# Fitting an antibody to a DjlA domain protein

A histidine sits in a loop just past a helix bearing a lysine, two leucines and a phenylalanine. It marks the site studied here on our target, a co-chaperone DjlA N-terminal domain-containing protein from Lachnospiraceae.

Target sequence: MFEQDYIMRVIKEMVRMLLKLLFHIDTESPTAEVLKGAEQKETLESLLDMVDDGNINEAENRVWELVSEKSPDALEVALLFYSCLNDKTDDFLAEHDFQREEIKEGLDRLVSEYGLGSLASVFLEDI

Starting antibody Fv: VH: QITLKESGPTLVKPTQTLTLTCTFSGFSMATDPGIYSWIRQPPGKALEWLALILWDDTKLNNPSLKSRLTVTKDTSKNQVVLTMTNMDPVDTATYYCARSEYRPYLRYWGQGTLVTVSS VL: DIQMTQSPSSLSTSVGDRVTITCRASQGIAWLLAWYQQKPGKAPKLLIYEISKLQSGVASRFSGSGSGTDFTFTISSLQPEDVATYFCQQSASANPTFGQGTKLEIK

A model of the two together, with the target as the first chain:
């Protein structure tokens, strides 16, 4: 229980910090517009529909296809995907063959593949 | 049109504390999120990033100067303030404020203010 | 911290020549590279962001390329108004460091 709360907080802060510094987006703002491009909005909506239908692992696999080119736009979508996935309950994740630890692992890999580990780690020292 | 202007002393003695203010015009910090940075440049030398502050008061300082730097903002005055303690002649530089909007790139710069540290 | 090393430190060439400046990062920085121009007595001006994207209002003779740790800034045909010092900057770490600069002069 405490470990899951810690992991959830770490994921939340890591995503929030990266979005703020790299994209000037604040997911904690009640009026924030998180995506500007119509194609990116459609892509994220499709991924989140897959998640809501219980196809979490399939959705994550599609995210990894998107980020293969290491573009900024794909990273923004991937960060928002993991943020939304982190908002799901432990029960929802478990029902669909997923664990909260897998969100953290996916995010760590994402950050590493983009070469952003030193940026992401700075804010984790304050958690 | 967005403009930035640094203000503060141009001459400081060794060991004194420097306080610089950056005043922004052409937008409101309260409604337009941004990242605000302080950068310095010693005469004839490279630019050195000092600190930044985000719209939500998240702060980062250059780790080599971290204990000497404080950055704050006053959203109602459209101002960002840099405080740097224990000034030394090697801190003689032109000090700039700058703003990032959409991406982490410094699109808007102030004119800079030369601060000389000498006895 | 990520070190940014520019080459050459200074360059003197003729109007109309192609200019190439390189910047090397001590580790990968993704797309988070910018190039700035600074004329004497002036603040730096953003020219290129995301490695290769031209900032609004910047002449098309300026370009950028590269990936990973190795980046290149190019002026396709040098103009008299391009006399300046040029800096790269990474924004991939919590300490966004600059290169030491390249001073460009006309012969």
């Amino acid at each position: 229980m405490f470990e899951q709360d810690y992991i959830m907080r770490v994921i939340k802060e890591m995503v929030r910090m990266l979005l703020k510094l790299l994209f000037h987006i604040d997911t904690e703002s009640p009026t924030a517009e998180v995506l500007k491009g119509a194609e990116q909005k459609e892509t994220l909506e499709s991924l989140l529909d897959m998640v809501d239908d219980g196809n979490i692992n399939e959705a994550e696999n599609r995210v990894w296809e998107l980020v293969s080119e290491k573009s900024p736009d794909a990273l923004e979508v991937a960060l928002l995907f993991y943020s939304c996935l982190n908002d799901k309950t432990d029960d929802f994740l478990a029902e669909h063959d997923f664990q909260r630890e897998e969100i953290k692992e996916g995010l760590d890999r994402l950050v590493s593949e983009y070469g952003l580990g030193s940026l992401a780690s700075v804010f984790l020292e304050d958690i | 049109q967005i403009t930035l202007k640094e203000s503060g002393p141009t001459l400081v003695k060794p060991t004194q504390t420097l306080t610089l203010t950056c005043t922004f015009s052409g937008f409101s910090m309260a409604t337009d999120p941004g990242i605000y940075s302080w950068i310095r440049q010693p005469p004839g030398k490279a630019l050195e990033w000092l600190a930044l502050i985000l719209w939500d008061d998240t702060k980062l300082n250059n780790p080599s100067l971290k204990s000497r730097l404080t950055v704050t903002k006053d959203t109602s005055k459209n101002q960002v303030v840099l405080t740097m303690t224990n000034m030394d002649p090697v801190d003689t530089a032109t000090y700039y404020c700058a703003r990032s909007e959409y991406r982490p790139y410094l699109r808007y710069w102030g004119q800079g203010t030369l601060v000389t540290v000498s006895s | 911290d990520i070190q940014m090393t520019q080459s050459p430190s200074s360059l003197s060439t003729s109007v109309g020549d192609r200019v190439t400046i390189t910047c090397r990062a001590s580790q990968g920085i993704a797309w988070l590279l910018a190039w700035y121009q600074q004329k004497p007595g002036k603040a730096p001006k953003l020219l290129i962001y995301e490695i290769s994207k031209l900032q609004s209002g910047v002449a098309s003779r300026f370009s950028g390329s590269g990936s990973g740790t190795d980046f290149t800034f190019t002026i396709s045909s040098l103009q008299p108004e391009d006399v300046a010092t040029y800096f790269c900057q990474q924004s991939a770490s919590a300490n966004p460091t600059f290169g030491q600069g390249t001073k460009l002069e006309i012969k």

All structures and changes in binding are computed, and none has been checked by measurement. Numbering is sequential along each chain. Antibody residues are marked heavy or light, and all others belong to the target. Each step mutates the baseline, the best design so far.

At the start, heavy W55 lies against K20, H24, I25 and D26, while heavy D56 forms salt bridges with R16 and K20. Light W31 rests on F23, P72, L75 and Y114.

## The light-chain edge and the histidine loop

Would S to Y at light position 93, with A to Y at light position 94, hurt binding? Yes, it is predicted to hurt badly. In CDR-L3, light S93 grazes S118 and L119, and light A94 rests on V122. The variant cannot be placed reliably, perhaps because the rings lack room, and the baseline stays.

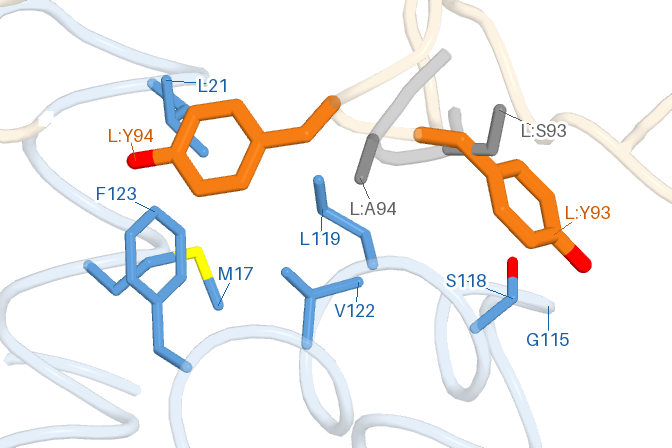
S to Y at light position 93 and A to Y at light position 94 are laid onto the earlier pose near S118, L119 and V122, with old side chains gray, new ones orange and target residues blue. Here and below, any dashes link polar atoms that lie close in one sampled model; some don't hold up in repeat predictions, and the text doesn't count them.

Is I to G at heavy position 35 a downgrade? No, it is a predicted upgrade, and becomes the baseline. The CDR-H1 isoleucine lies against L21 and H24, whereas glycine only brushes H24. However, heavy S100 gains a hydrogen bond to H24, heavy P33 meets D26, and heavy R103 forms a salt bridge with E76. Removing the side chain may let neighboring loops settle against the target.

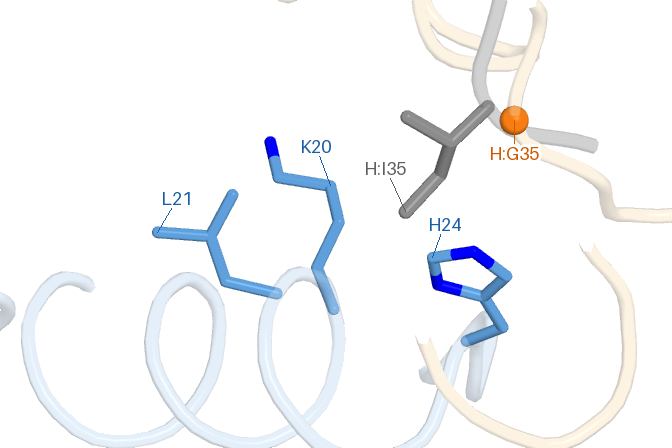
I to G at heavy position 35 is shown beside K20, L21 and H24.

Would G to Q at light position 28 make the binder better? Probably not; predicted binding looks unchanged. Either residue just skims G115, so the added amide seems to find no partner. Glycine stays.

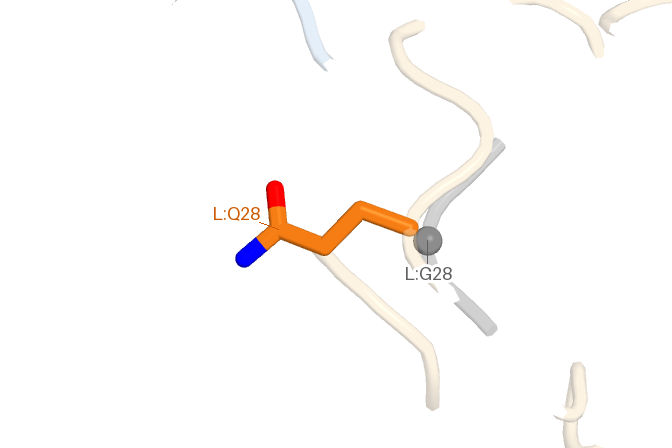
G to Q at light position 28 is shown with no target residue close enough to draw.

## The heavy loops around K20 to D26

Would G to I at heavy position 35, with P to V at heavy position 104, weaken binding? Yes, that is the prediction, so neither is kept. Both new side chains only graze L21, the proline's contact with L22 disappears, and heavy W55 loses its I25 contact and its hydrogen bond to D26. This fits a preference for glycine, though the step cannot separate the mutations.

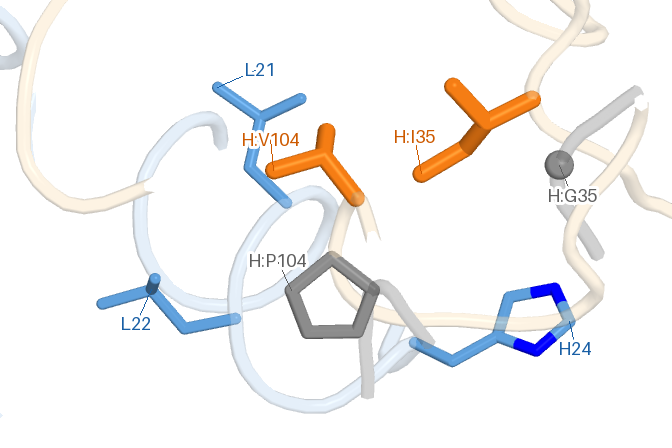
G to I at heavy position 35 and P to V at heavy position 104 appear with L21, L22 and H24.

Should P to V at heavy position 104, with Y to F at heavy position 105, count as a downgrade? No, the pair is a computed upgrade, and both join the baseline. Neither new residue touches the target consistently, but nearby heavy Y102 now reaches F23 and I25 and hydrogen-bonds to E76. The pair may reshape CDR-H3 to present that tyrosine better.

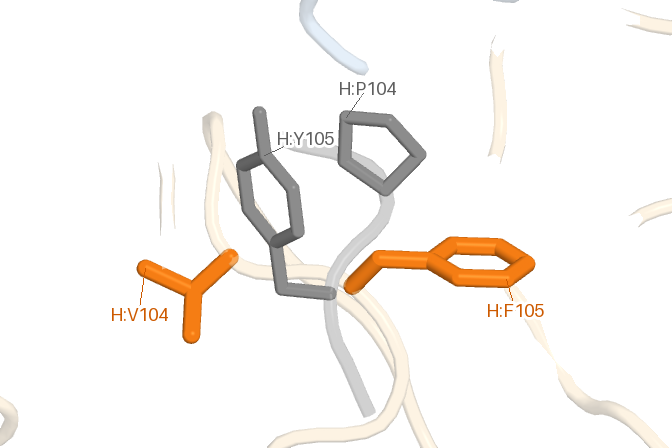
P to V at heavy position 104 and Y to F at heavy position 105 are shown with the old binder laid onto the new pose and no target residue in range.

Would W to Y at heavy position 55, with G to H at light position 28, improve the binder? Probably not; it is predicted to be far worse, and both are dropped. The tryptophan spans K20, H24, I25 and D26, while the smaller tyrosine keeps only K20. Light H28 merely skims G115, as glycine does, so the lost indole is the likelier cause.

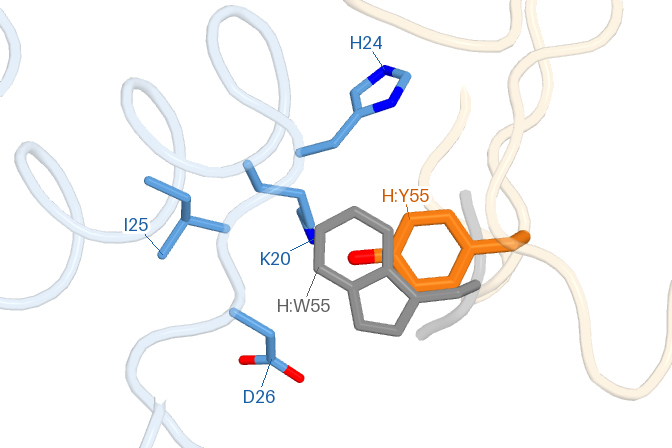
W to Y at heavy position 55 is shown against K20, H24, I25 and D26.

Would G to Y at heavy position 35 hurt how the antibody sticks? Yes, it is expected to, and glycine stays. Tyrosine touches L21 and H24 and hydrogen-bonds to the K20 backbone, but heavy W55 loses its I25 contact and heavy P33 leaves D26. As with isoleucine, bulk here seems to disturb the neighbors' fit.

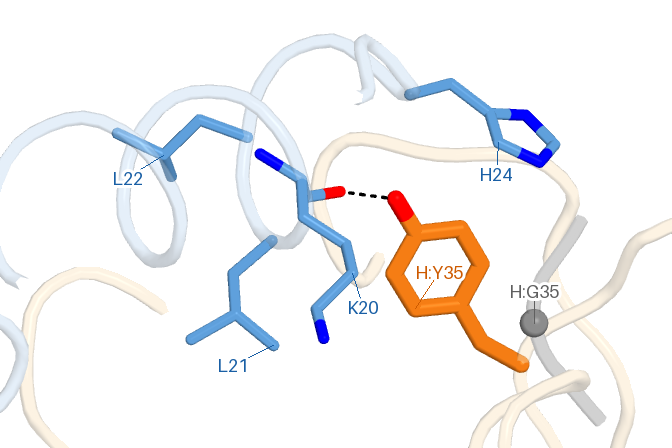
G to Y at heavy position 35 appears with K20, L21, L22 and H24.

Is E to G at heavy position 101 a step down? Yes, a predicted downgrade, so glutamate remains. Both residues only brush H24. Heavy V104 gains contacts with L22 and H24, while heavy W55 loses its hydrogen bond to D26. These shifts do not clearly explain the result, though glycine may loosen the loop.

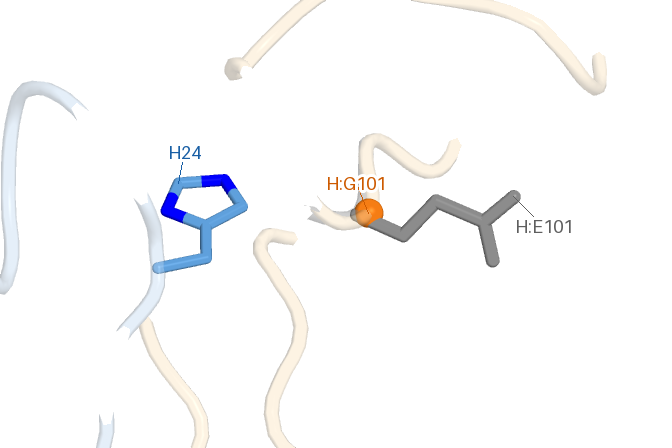
E to G at heavy position 101 is shown next to H24.

## The patches around S118 and P72

Would A to R at light position 92, with S to R at light position 93, make a better binder? Probably not; the prediction is far worse, and neither is kept. The small originals sit lightly against S118 and L119, with the alanine also near L116. No dependable pose emerges for the variant, suggesting that two long, charged side chains are hard to accommodate.

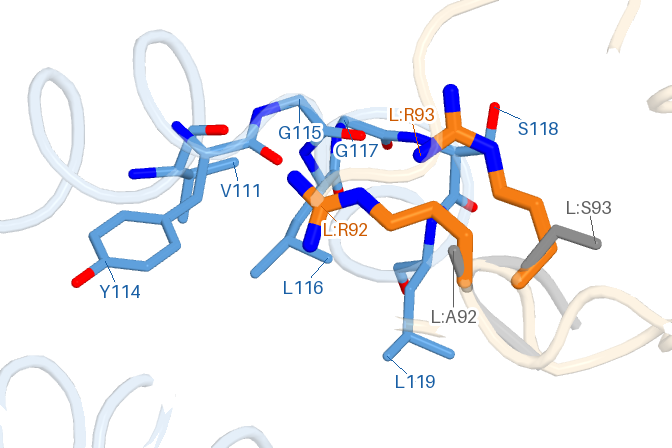
A to R at light position 92 and S to R at light position 93 are laid onto the earlier pose near L116, S118 and L119.

Would W to Y at light position 31 harm binding? No, it is actually predicted to help, and it enters the baseline. Tyrosine keeps P72, L75 and Y114, gives up L22 and F23, and adds S71. Light E50 reaches P72 and light Q27 hydrogen-bonds to the G115 backbone, although heavy W55 loses its bond to D26. A smaller ring may seat CDR-L1 better on this largely nonpolar patch.

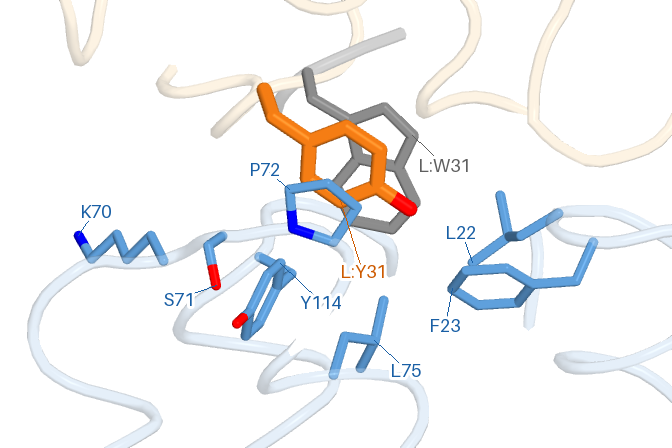
W to Y at light position 31 is shown among F23, S71, P72, L75 and Y114.

Should we consider R to K at heavy position 103, with L to I at light position 32, a downgrade? Yes, as modelled, so the baseline holds. Lysine keeps F23 and adds a backbone hydrogen bond to H24, but loses arginine's P72 contact and its salt bridge, by now with D73. Isoleucine, which branches nearer the backbone, loosens leucine's contact with L22. Either mutation could be responsible.

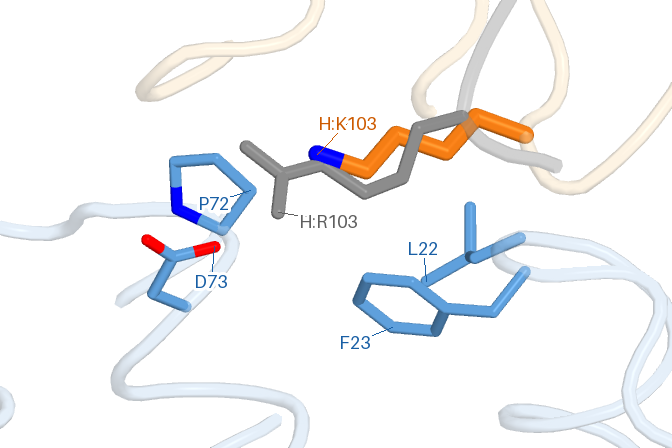
R to K at heavy position 103 appears with L22, F23, P72 and D73.

Would G to I at heavy position 35, with Y to W at light position 31, help? Probably not; computed binding is far worse, and both are discarded. Isoleucine finds no lasting contact, tryptophan trades S71 for F23, and heavy Y102 loses its K36 contact and its bond to E76. The result agrees with the earlier single mutations that this pair reverses.

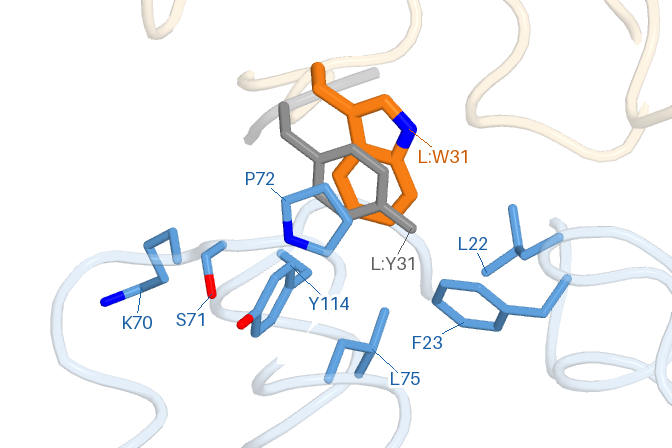
Y to W at light position 31 is shown near F23, S71, P72, L75 and Y114.

## The two CDR3 loops and their neighbors

Would G to Q at heavy position 34, with E to N at heavy position 101, hurt? Yes, binding is predicted to suffer, so neither stays. Both positions just graze H24 before and after, yet heavy Y102 loses F23, K36 and its hydrogen bond to E76. The cost probably comes indirectly, through loop shape.

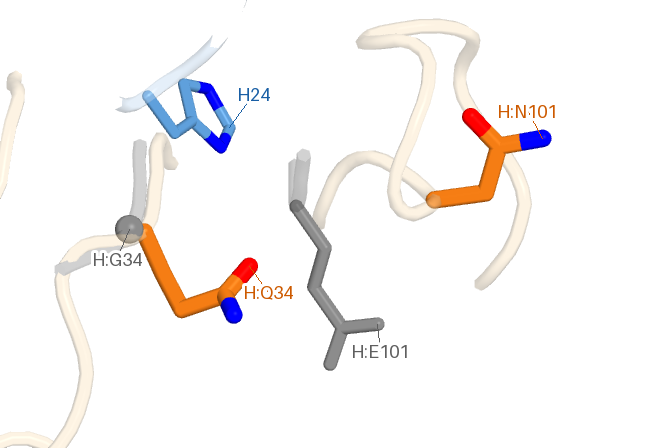
G to Q at heavy position 34 and E to N at heavy position 101 appear beside H24.

Is R to P at heavy position 103 a downgrade? No, it is predicted to be essentially a lateral move, and the baseline keeps arginine. Proline gives up F23, P72 and the D73 salt bridge, and heavy Y102 leaves E76. Meanwhile heavy V104 settles onto L22, F23 and H24, which may compensate.

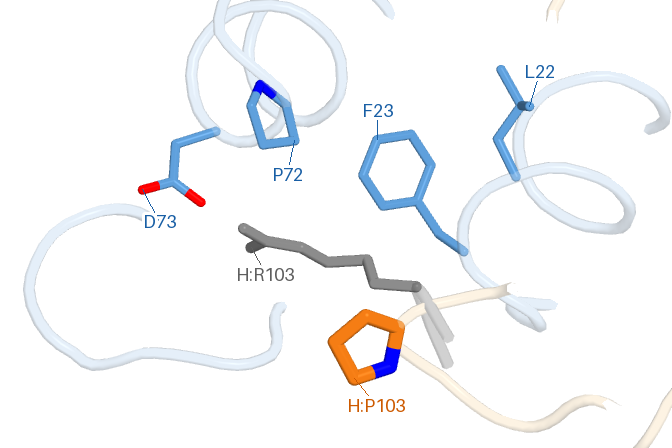
R to P at heavy position 103 is shown with L22, F23, P72 and D73.

Would S to Y at light position 93 make the binder better on its own? Probably not; it looks far worse in the prediction, and serine stays. The ring presses on S118, while light Q27 loses its bond to G115 and heavy L54 leaves L21. Bulk here may shift the whole antibody, which would also fit both earlier pairs that enlarge this residue.

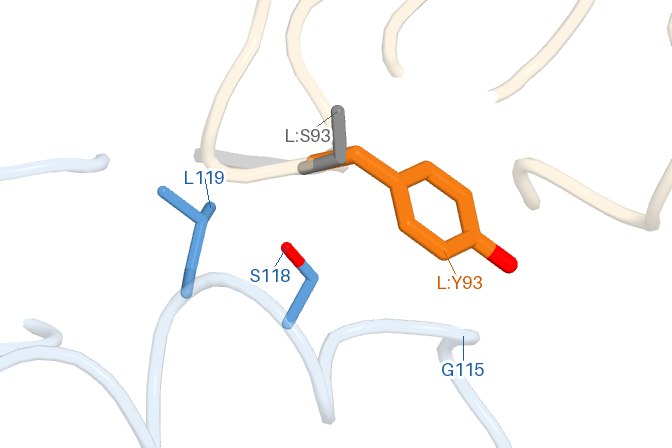
S to Y at light position 93 appears with G115, S118 and L119.

## The whole interface

The best design carries I to G at heavy position 35, P to V at heavy position 104, Y to F at heavy position 105 and W to Y at light position 31. It is predicted to bind far better than the start.

Final sequence: VH: QITLKESGPTLVKPTQTLTLTCTFSGFSMATDPGGYSWIRQPPGKALEWLALILWDDTKLNNPSLKSRLTVTKDTSKNQVVLTMTNMDPVDTATYYCARSEYRVFLRYWGQGTLVTVSS VL: DIQMTQSPSSLSTSVGDRVTITCRASQGIAYLLAWYQQKPGKAPKLLIYEISKLQSGVASRFSGSGSGTDFTFTISSLQPEDVATYFCQQSASANPTFGQGTKLEIK

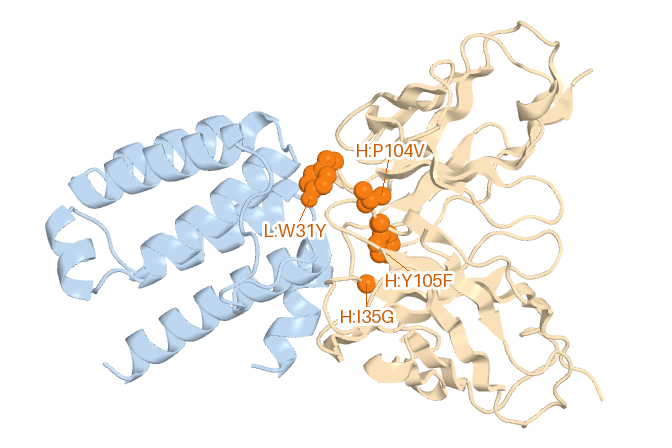
The final complex is shown with the target pale blue, the binder pale orange and side chains that differ from the start as orange spheres.

The predictions favor an interface carried by three aromatics: a broad tryptophan at heavy 55 across K20 and the histidine loop, a tyrosine at heavy 102 reaching F23, K36 and E76, and tyrosine over tryptophan at light 31 against P72, L75 and Y114. Acidic heavy D56 complements R16 and K20, although neither it nor heavy Y102 is ever varied. The salt bridge from heavy R103 appears replaceable.

Around these contacts, the predictions favor glycine at heavy 35, glutamate at heavy 101, and valine with phenylalanine at heavy 104 and 105. They also favor keeping light 92 to 94 small, though only light 93 is mutated alone. Above all, they argue against bulk at heavy 35 and light 93, where a larger side chain can gain contacts of its own while the design as a whole fares worse.